# Reading an Antibody Interface: A DUF2769 Domain and Its Fv Binder

## The starting pose

The starting design is an antibody Fv, a heavy variable domain (HC) paired with a light one (LC). Its target is a small, cysteine-rich DUF2769 domain-containing protein from Methanocella. What we call binding here is a prediction: structures and outcomes alike are computed, not measured, and whether any design really binds is unknown.

Target sequence: MATPQENDENYNACICNGCPSFPGNDKKLYCARGKSDKKIVMEGCICPAGCPVYAQHKLRDMYYCINGKAK

Starting binder sequences: VH: QVQLQQSGPGLVKPSQTLSLTCGISGDSISSISNYWNWLRQSPSRGLEWLGRTLYFNEWLNDYAVSMKSRITINPDTSRNQFSLQLNSVTPEDTAVYYCARIDFKLGRDFLVAFDVWGRGTLVTVSS VL: QSVLTQPPSASGTPGQRVTISCSGSSSIIRSPYFNWYQQVPGKPPKLLIYYGKKRTSGVSDRFSGSKSGTSASLAISGLQSEDEADYYCEAFDPKEYTYVFGGGTKLTVL

Residues are numbered sequentially along each chain. In the starting model, HC Phe56 of CDR-H2 packs against target Glu9, Ala13, Pro52, Val53 and Gln56. CDR-H3 contributes HC Phe104 and Phe110, both on target Ile15, and HC Val112 on target Ile46, Ala49 and Gly50. On the light chain, Tyr33, Phe92 and Tyr99 cover a patch around target Ala49, while LC Lys67 forms a salt bridge with target Glu43. Each variant below is compared with the reference, meaning the best design so far.

## CDR-H3, CDR-L1 and CDR-H1

The first variant combines HC F104P in CDR-H3 with LC S31L and Y33F in CDR-L1. It is predicted to bind the target more tightly than the starting design, and all three substitutions enter the reference. HC Phe104 packs on target Ile15 and Pro52; Pro104 packs on Gly50 instead. LC Ser31 loses its hydrogen bonds to target Met42 and Tyr63, and Leu31 makes no steady contact. LC Phe33 keeps Ile46 and Ala49 but not Cys45. One plausible reason is that Phe33, lacking tyrosine's hydroxyl, suits this nonpolar patch, though the three changes cannot be separated.

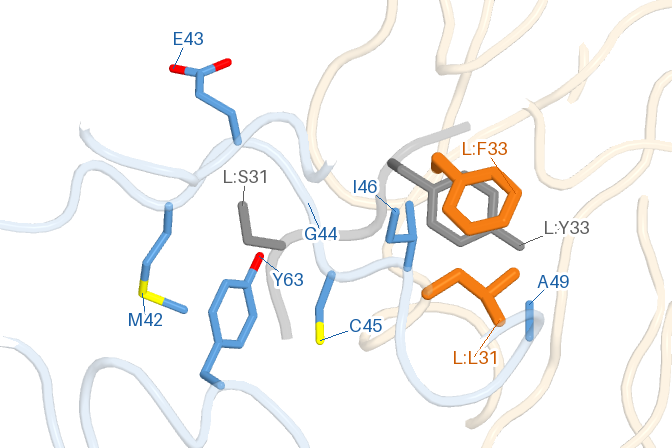
Close-up of LC Y33F and S31L near target Met42 to Tyr63, with old side chains gray, new ones orange and target residues blue. Throughout, dashed lines are the polar contacts of just the one model drawn; some don't hold up in repeat predictions, and the text doesn't count them.

Next comes HC S33K, alone, in CDR-H1. The variant's predicted grip on the target is looser than before, so the reference keeps serine. HC Ser33 packs on target Pro52. Lys33 keeps that contact, adds Ala13 and Ile15, and hydrogen-bonds to the backbone of Asn12. However, HC Lys105 loses its own bond to Asn12 and its packing on Ile15. The new lysine probably takes over its neighbor's contacts rather than adding to them.

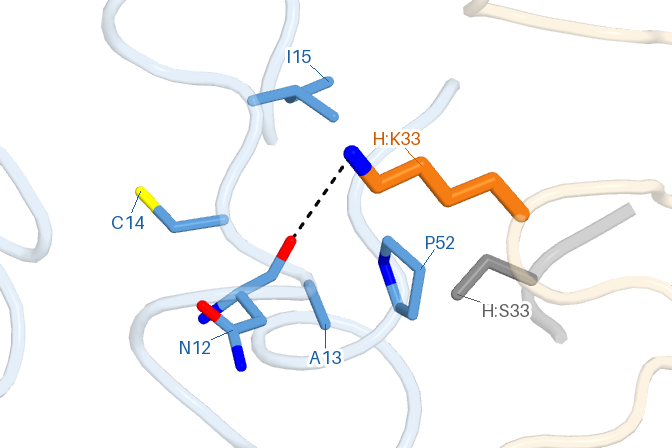
Close-up of HC S33K with target Asn12, Ala13, Cys14, Ile15 and Pro52.

The following variant joins HC Y35M in CDR-H1 with HC F110N and V112L in CDR-H3. Note: the set is expected to weaken the complex, and none of it is kept. HC Tyr35 hydrogen-bonds to the backbone of target Gly50 and Cys51; Met35 only packs on Gly50. HC Asn110 gains a bond to the Ile15 backbone but no longer touches Asn17. HC Leu112 holds the same three residues as valine. Methionine's inability to replace tyrosine's hydrogen bonds may contribute, but the individual effects remain unknown.

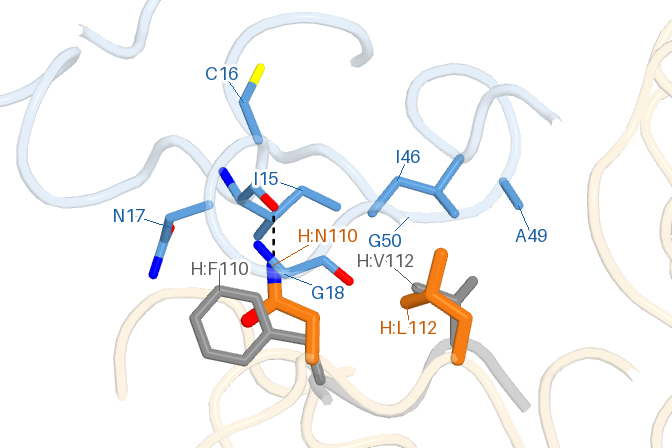
Close-up of HC V112L and F110N with target Ile15 to Gly18 and Ala49 to Gly50.

## CDR-H2 and its partners

Four substitutions come together here: HC Y35G and L54Y, and LC F92Y and Y99L. The variant is predicted to bind far less tightly than the reference, which stays unchanged. In the reference, HC Tyr35 bonds to the backbone of target Gly50 and Cys51, HC Leu54 packs on Pro52, LC Phe92 packs on Pro48 and Ala49, and LC Tyr99 packs on Ala49 and bonds to its backbone. The variant's modelled pose is too uncertain for its new contacts to be read. Glycine has no side chain to replace Tyr35, a likely part of the loss.

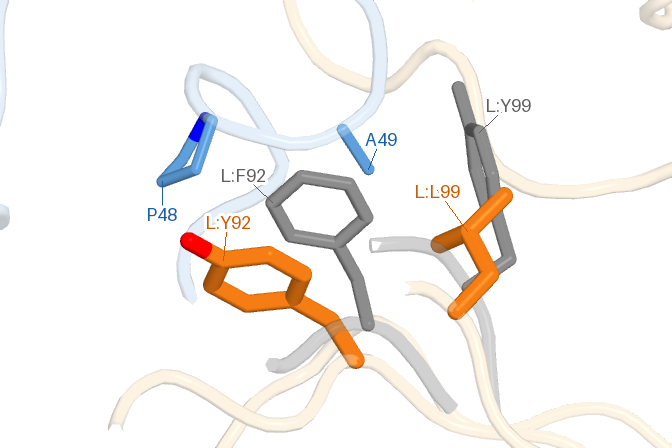
Close-up of LC F92Y and Y99L beside target Pro48 and Ala49, with the variant laid onto the earlier design's pose.

Now take HC S33E, L54V and F56E. This variant's predicted grip is much looser than before, and the reference stands. HC Ser33 and Leu54 each pack on target Pro52, while HC Phe56 covers Glu9, Ala13, Pro52, Val53 and Gln56. Again the modelled placement is too doubtful to show what replaces those contacts. Putting glutamate at HC 56, near target Glu9, plausibly brings like charges together, but that substitution is not isolated here.

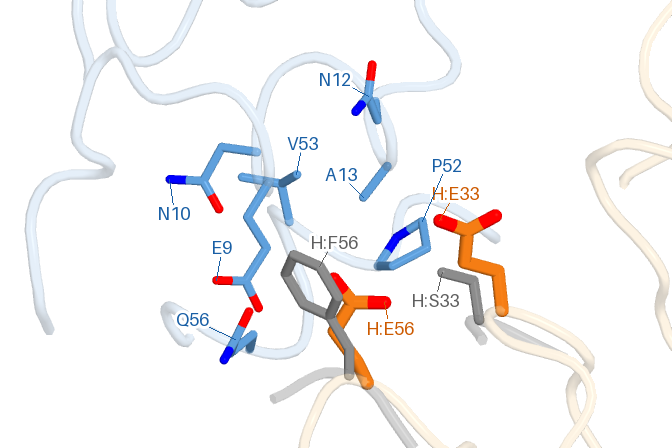
Close-up of HC F56E and S33E with target Glu9, Asn10, Asn12, Ala13, Pro52, Val53 and Gln56.

HC F56L tests the same CDR-H2 position on its own. Note: it is expected to weaken the complex, so phenylalanine stays. Leu56 still packs on target Glu9, Ala13, Pro52 and Gln56, and its backbone hydrogen-bonds to Gln56, but contact with Val53 disappears. HC Asn57 also trades its bond to Gln56 for one to Glu9. Leucine is smaller and has no aromatic ring, so it probably fills this site less completely.

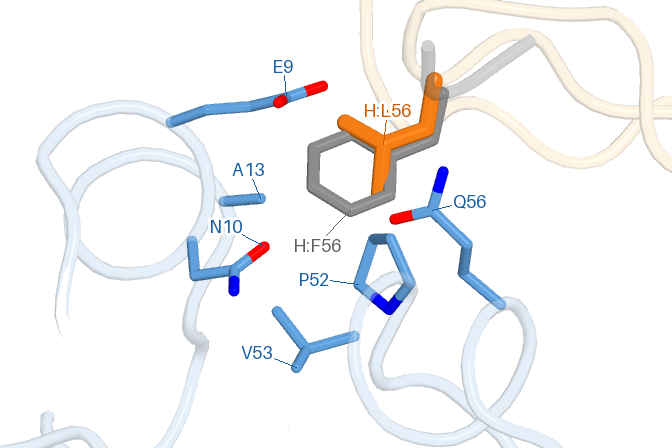
Close-up of HC F56L with target Glu9, Asn10, Ala13, Pro52, Val53 and Gln56.

## CDR-L1 and the base of CDR-H3

LC P32G changes one residue in CDR-L1. The variant is predicted to bind more tightly than the reference, and glycine is carried forward. Both Pro32 and Gly32 only graze target Glu43 and Gly44, so the direct contacts do not explain the gain. Elsewhere, the backbone of LC Leu31 now hydrogen-bonds to target Tyr63, and HC Lys105 bonds to the backbone of Cys14. Glycine's greater flexibility may let the neighboring Leu31 settle better.

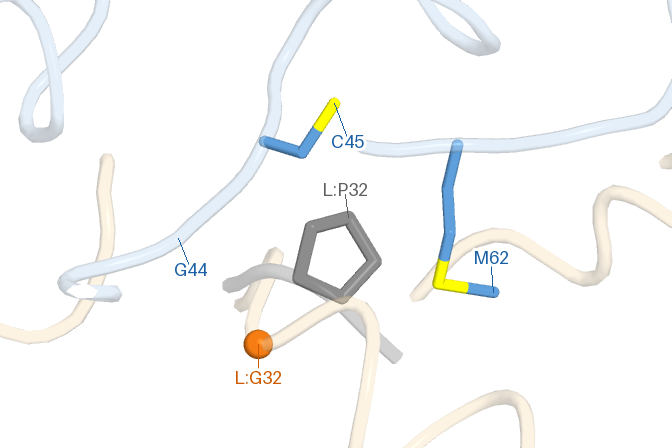
Close-up of LC P32G with target Gly44, Cys45 and Met62.

HC V112T, in CDR-H3, is also made alone. Its predicted grip is looser than before, and valine remains in the reference. Val112 and Thr112 pack on the same target residues: Ile46, Ala49 and Gly50. The two side chains are similar in size, but threonine carries a polar hydroxyl, which probably suits this largely nonpolar contact less well. HC Ser33 also loses target Pro52, and LC Phe33 loses Ala49.

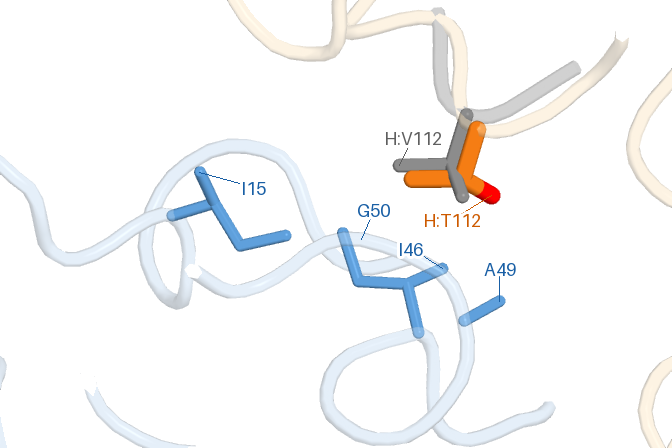
Close-up of HC V112T with target Ile15, Ile46, Ala49 and Gly50.

## The two third loops and their neighbors

This variant pairs HC F110L in CDR-H3 with LC F92L and K95M in CDR-L3. Note: the combination is expected to weaken the complex greatly, and none of it is kept. HC Leu110 holds the same target residues as phenylalanine: Ile15, Asn17 and Gly18. LC Leu92 keeps Pro48 but loses Ala49, and LC Met95 gives up only a slight touch on Arg60. Losing two aromatic rings at once may matter, though the shares of the three substitutions are unresolved.

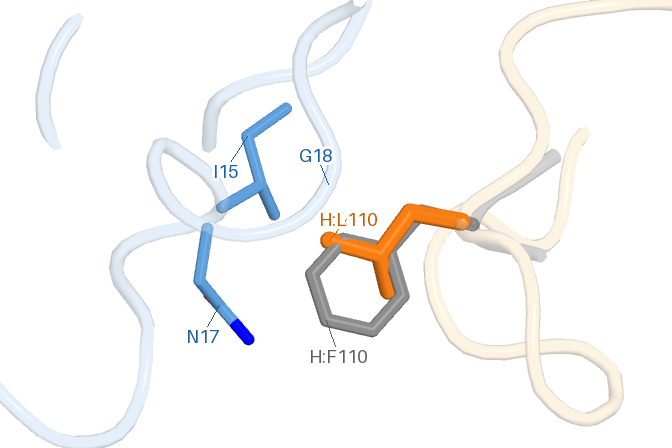
Close-up of HC F110L with target Ile15, Asn17 and Gly18.

Next are HC S33N and K105P with LC F33P and Y97F. The variant is predicted to bind far less tightly than the reference, which is retained. HC Asn33 only grazes target Ala13, Ile15 and Pro52. HC Lys105 had bonded to the backbone of Asn12 and Cys14 and packed on Ala13 and Ile15; Pro105 has no steady contact. LC Pro33 loses Ile46, and LC Phe97 touches Tyr54 and Arg60 only weakly. Proline cannot supply lysine's side-chain hydrogen bonds, one likely part of the loss.

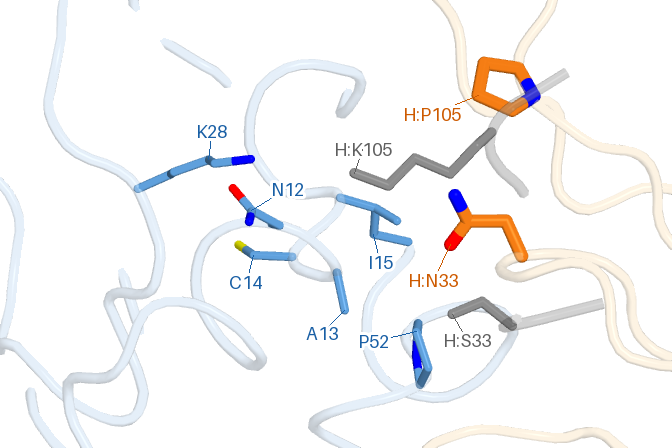
Close-up of HC K105P and S33N with target Asn12 to Ile15, Lys28 and Pro52.

HC R52W and F56E, both in CDR-H2, now join LC P94S in CDR-L3. This variant's predicted grip is looser than before, and the reference is unchanged. HC Trp52 packs on target Ala55, which arginine only grazed. HC Glu56 retains Pro52 and adds a backbone bond to Gln56, but loses packing on Glu9, Ala13, Val53 and Gln56. LC Ser94 gives up Pro48 for a faint touch on Met62. Charged glutamate is probably a poor stand-in for phenylalanine's broad nonpolar surface, although the trio was tested together.

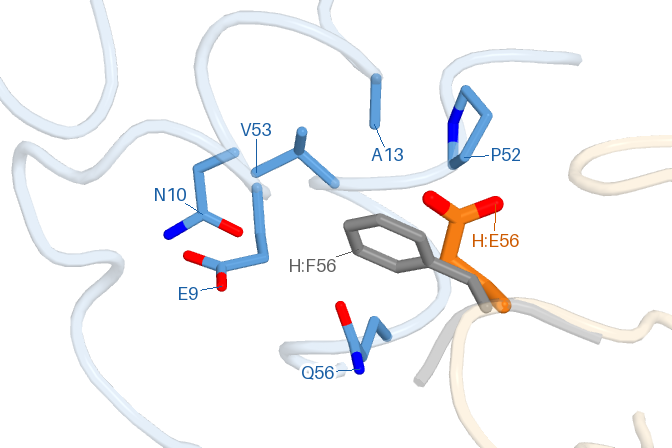
Close-up of HC F56E with target Glu9, Asn10, Ala13, Pro52, Val53 and Gln56.

Another four-part variant contains HC Y35F and V112L with LC F92L and Y97F. Note: it is expected to weaken the complex greatly, so all four are dropped. HC Phe35 still packs on target Gly50 but loses the bonds to the backbone of Gly50 and Cys51, as phenylalanine has no hydroxyl. HC Leu112 keeps valine's contacts. LC Leu92 loses Ala49, while LC Phe97 exchanges Tyr54 for Pro48 and Met62. Tyr35's missing hydrogen bonds may account for part of the result, but not demonstrably all of it.

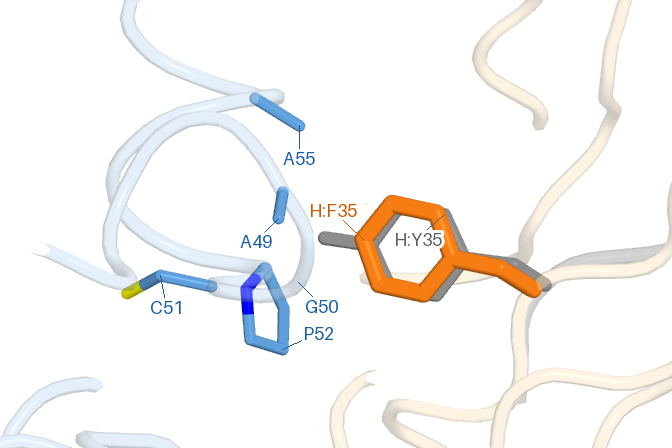
Close-up of HC Y35F with target Ala49 to Pro52 and Ala55.

HC S33V and K105D are then combined with LC R30W and Y97W. The variant is predicted to bind less tightly than the reference, which stays in place. HC Val33 still packs on target Pro52. HC Asp105 makes none of lysine's contacts with Asn12, Ala13, Cys14 and Ile15. LC Trp30 exchanges packing on Met62 for faint touches, and LC Trp97 gains Pro48 but loses Arg60. Aspartate's shorter side chain probably cannot replace lysine's reach, even with target Lys28 nearby.

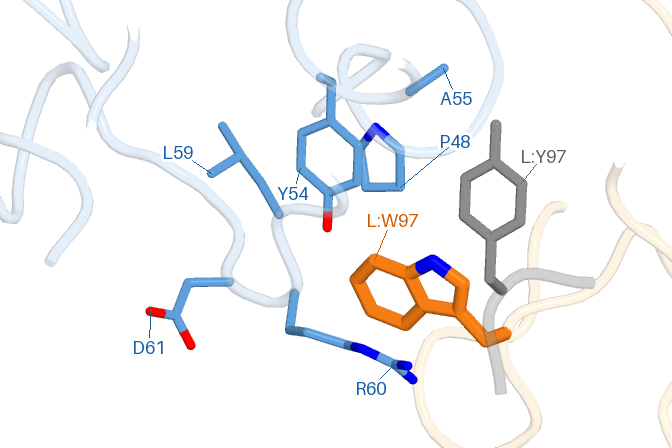
Close-up of LC Y97W with target Pro48, Tyr54, Ala55, Leu59, Arg60 and Asp61.

## CDR-H2 and CDR-H3 together

This variant brings together HC L54F and L106P with LC F34V and G52S. Its predicted grip is tighter than before, and all four substitutions enter the reference. HC Phe54 packs on target Ala55, which leucine only grazed, and HC Pro106 packs on Ile15, Asn17 and Gly18, where leucine had no steady contact. LC positions 34 and 52 touch nothing steadily before or after. The added nonpolar packing may help, but the gain belongs to the group.

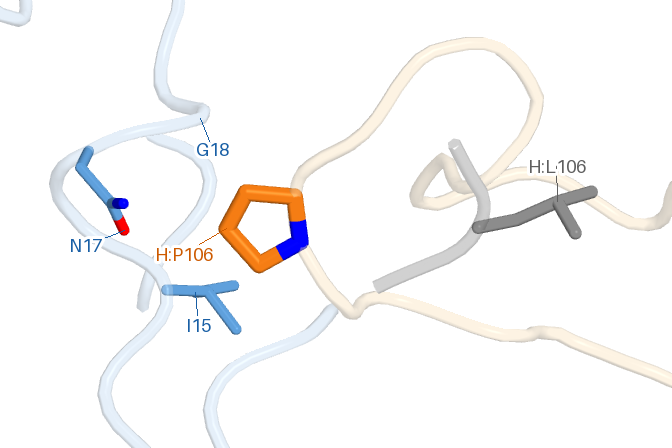
Close-up of HC L106P with target Ile15, Asn17 and Gly18, with the old binder laid onto the new pose.

HC P106S now comes with LC F92I and Y99A. Note: the set is expected to weaken the complex greatly, and the reference keeps all three original residues. HC Ser106 loses proline's contacts with target Ile15, Asn17 and Gly18. LC Ile92 keeps Ala49 but drops Pro48, and LC Ala99 loses both its packing on Ala49 and its bond to that residue's backbone. Alanine is too small to replace tyrosine's contacts, a probable contributor.

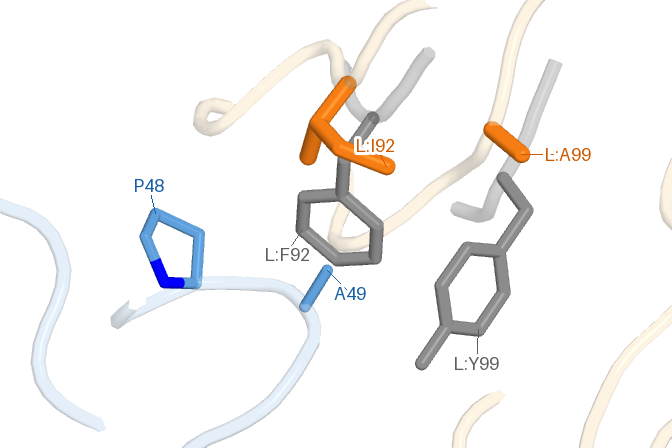
Close-up of LC F92I and Y99A with target Pro48 and Ala49.

HC N34V in CDR-H1 joins HC P106L and G107N in CDR-H3. The variant is predicted to bind about as tightly as the reference, which therefore remains unchanged. HC Leu106 loses proline's packing on target Ile15, Asn17 and Gly18, while positions 34 and 107 have no steady contact in either version. HC Lys105 regains a bond to the Asn12 backbone. That may offset the lost packing, but the contacts do not settle it.

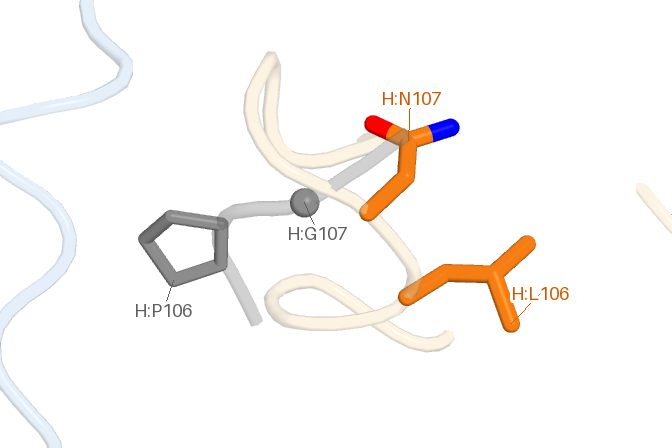
Close-up of HC P106L and G107N, with the old binder laid onto the new pose and no target residue close enough to be drawn.

The next variant carries HC F54L, LC F33W and LC Y97L. Its predicted grip is looser than before, and none of the three is adopted. HC Leu54 moves from target Ala55 to Pro52. LC Trp33 packs on the same Cys45, Ile46 and Ala49 as phenylalanine, and LC Leu97 trades Tyr54 for Arg60. Leucine lacks tyrosine's aromatic ring, which may weaken the match to Tyr54, but the causes are not separated.

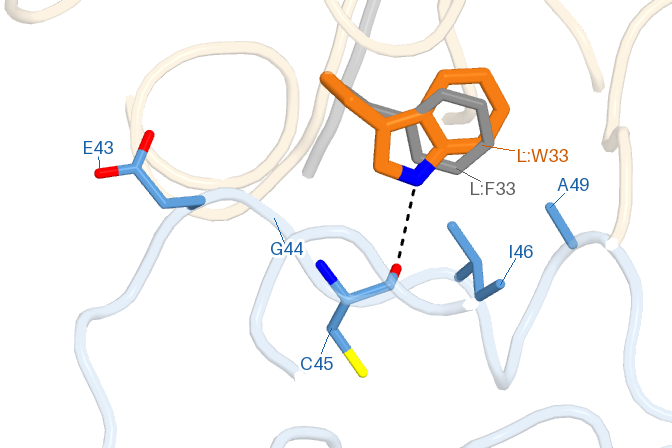
Close-up of LC F33W with target Glu43 to Ile46 and Ala49.

The overall best is thus the reference containing HC L54F, F104P and L106P, and LC S31L, P32G, Y33F, F34V and G52S. It is predicted to bind far more tightly than the starting design.

Final binder sequences: VH: QVQLQQSGPGLVKPSQTLSLTCGISGDSISSISNYWNWLRQSPSRGLEWLGRTFYFNEWLNDYAVSMKSRITINPDTSRNQFSLQLNSVTPEDTAVYYCARIDPKPGRDFLVAFDVWGRGTLVTVSS VL: QSVLTQPPSASGTPGQRVTISCSGSSSIIRLGFVNWYQQVPGKPPKLLIYYSKKRTSGVSDRFSGSKSGTSASLAISGLQSEDEADYYCEAFDPKEYTYVFGGGTKLTVL

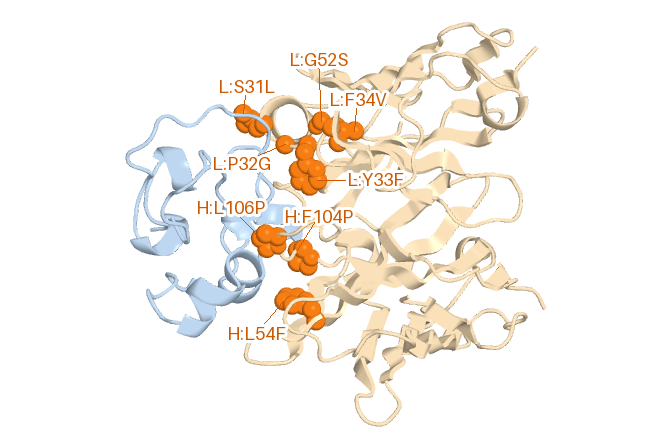
The whole final complex, with the target pale blue, the binder pale orange and the side chains that differ from the start shown as orange spheres.

## What this target wants from a binder

The predictions favor a broad aromatic side chain at HC 56, against target Glu9, Ala13, Pro52, Val53 and Gln56. Leucine alone loses ground there, and glutamate appears only in weaker combinations. At HC 112, small, nonpolar valine is favored over threonine; leucine also fares poorly, but only in company. HC 33 favors small serine over lysine, and LC 32 favors glycine over proline.

Other lessons are less certain because substitutions came together. Every set that replaces HC Tyr35, HC Phe110, LC Phe92, LC Tyr97 or LC Tyr99 is predicted to be weaker, so keeping these aromatics is prudent. The same caution applies to HC Lys105, which reaches the backbone near target Asn12. Phenylalanine at LC 33 and HC 54 belongs to improved sets, and the alternatives tried later do not improve on it. HC Pro106 is less clear: leucine appears in a set that holds level, serine in one that falls sharply.

Overall, the predictions favor aromatic and compact nonpolar side chains around target Ala49 and Pro52, with hydrogen bonds to the exposed backbone. They advise against placing charge at HC 56 or polarity at HC 112, and against judging a substitution by its contact list alone.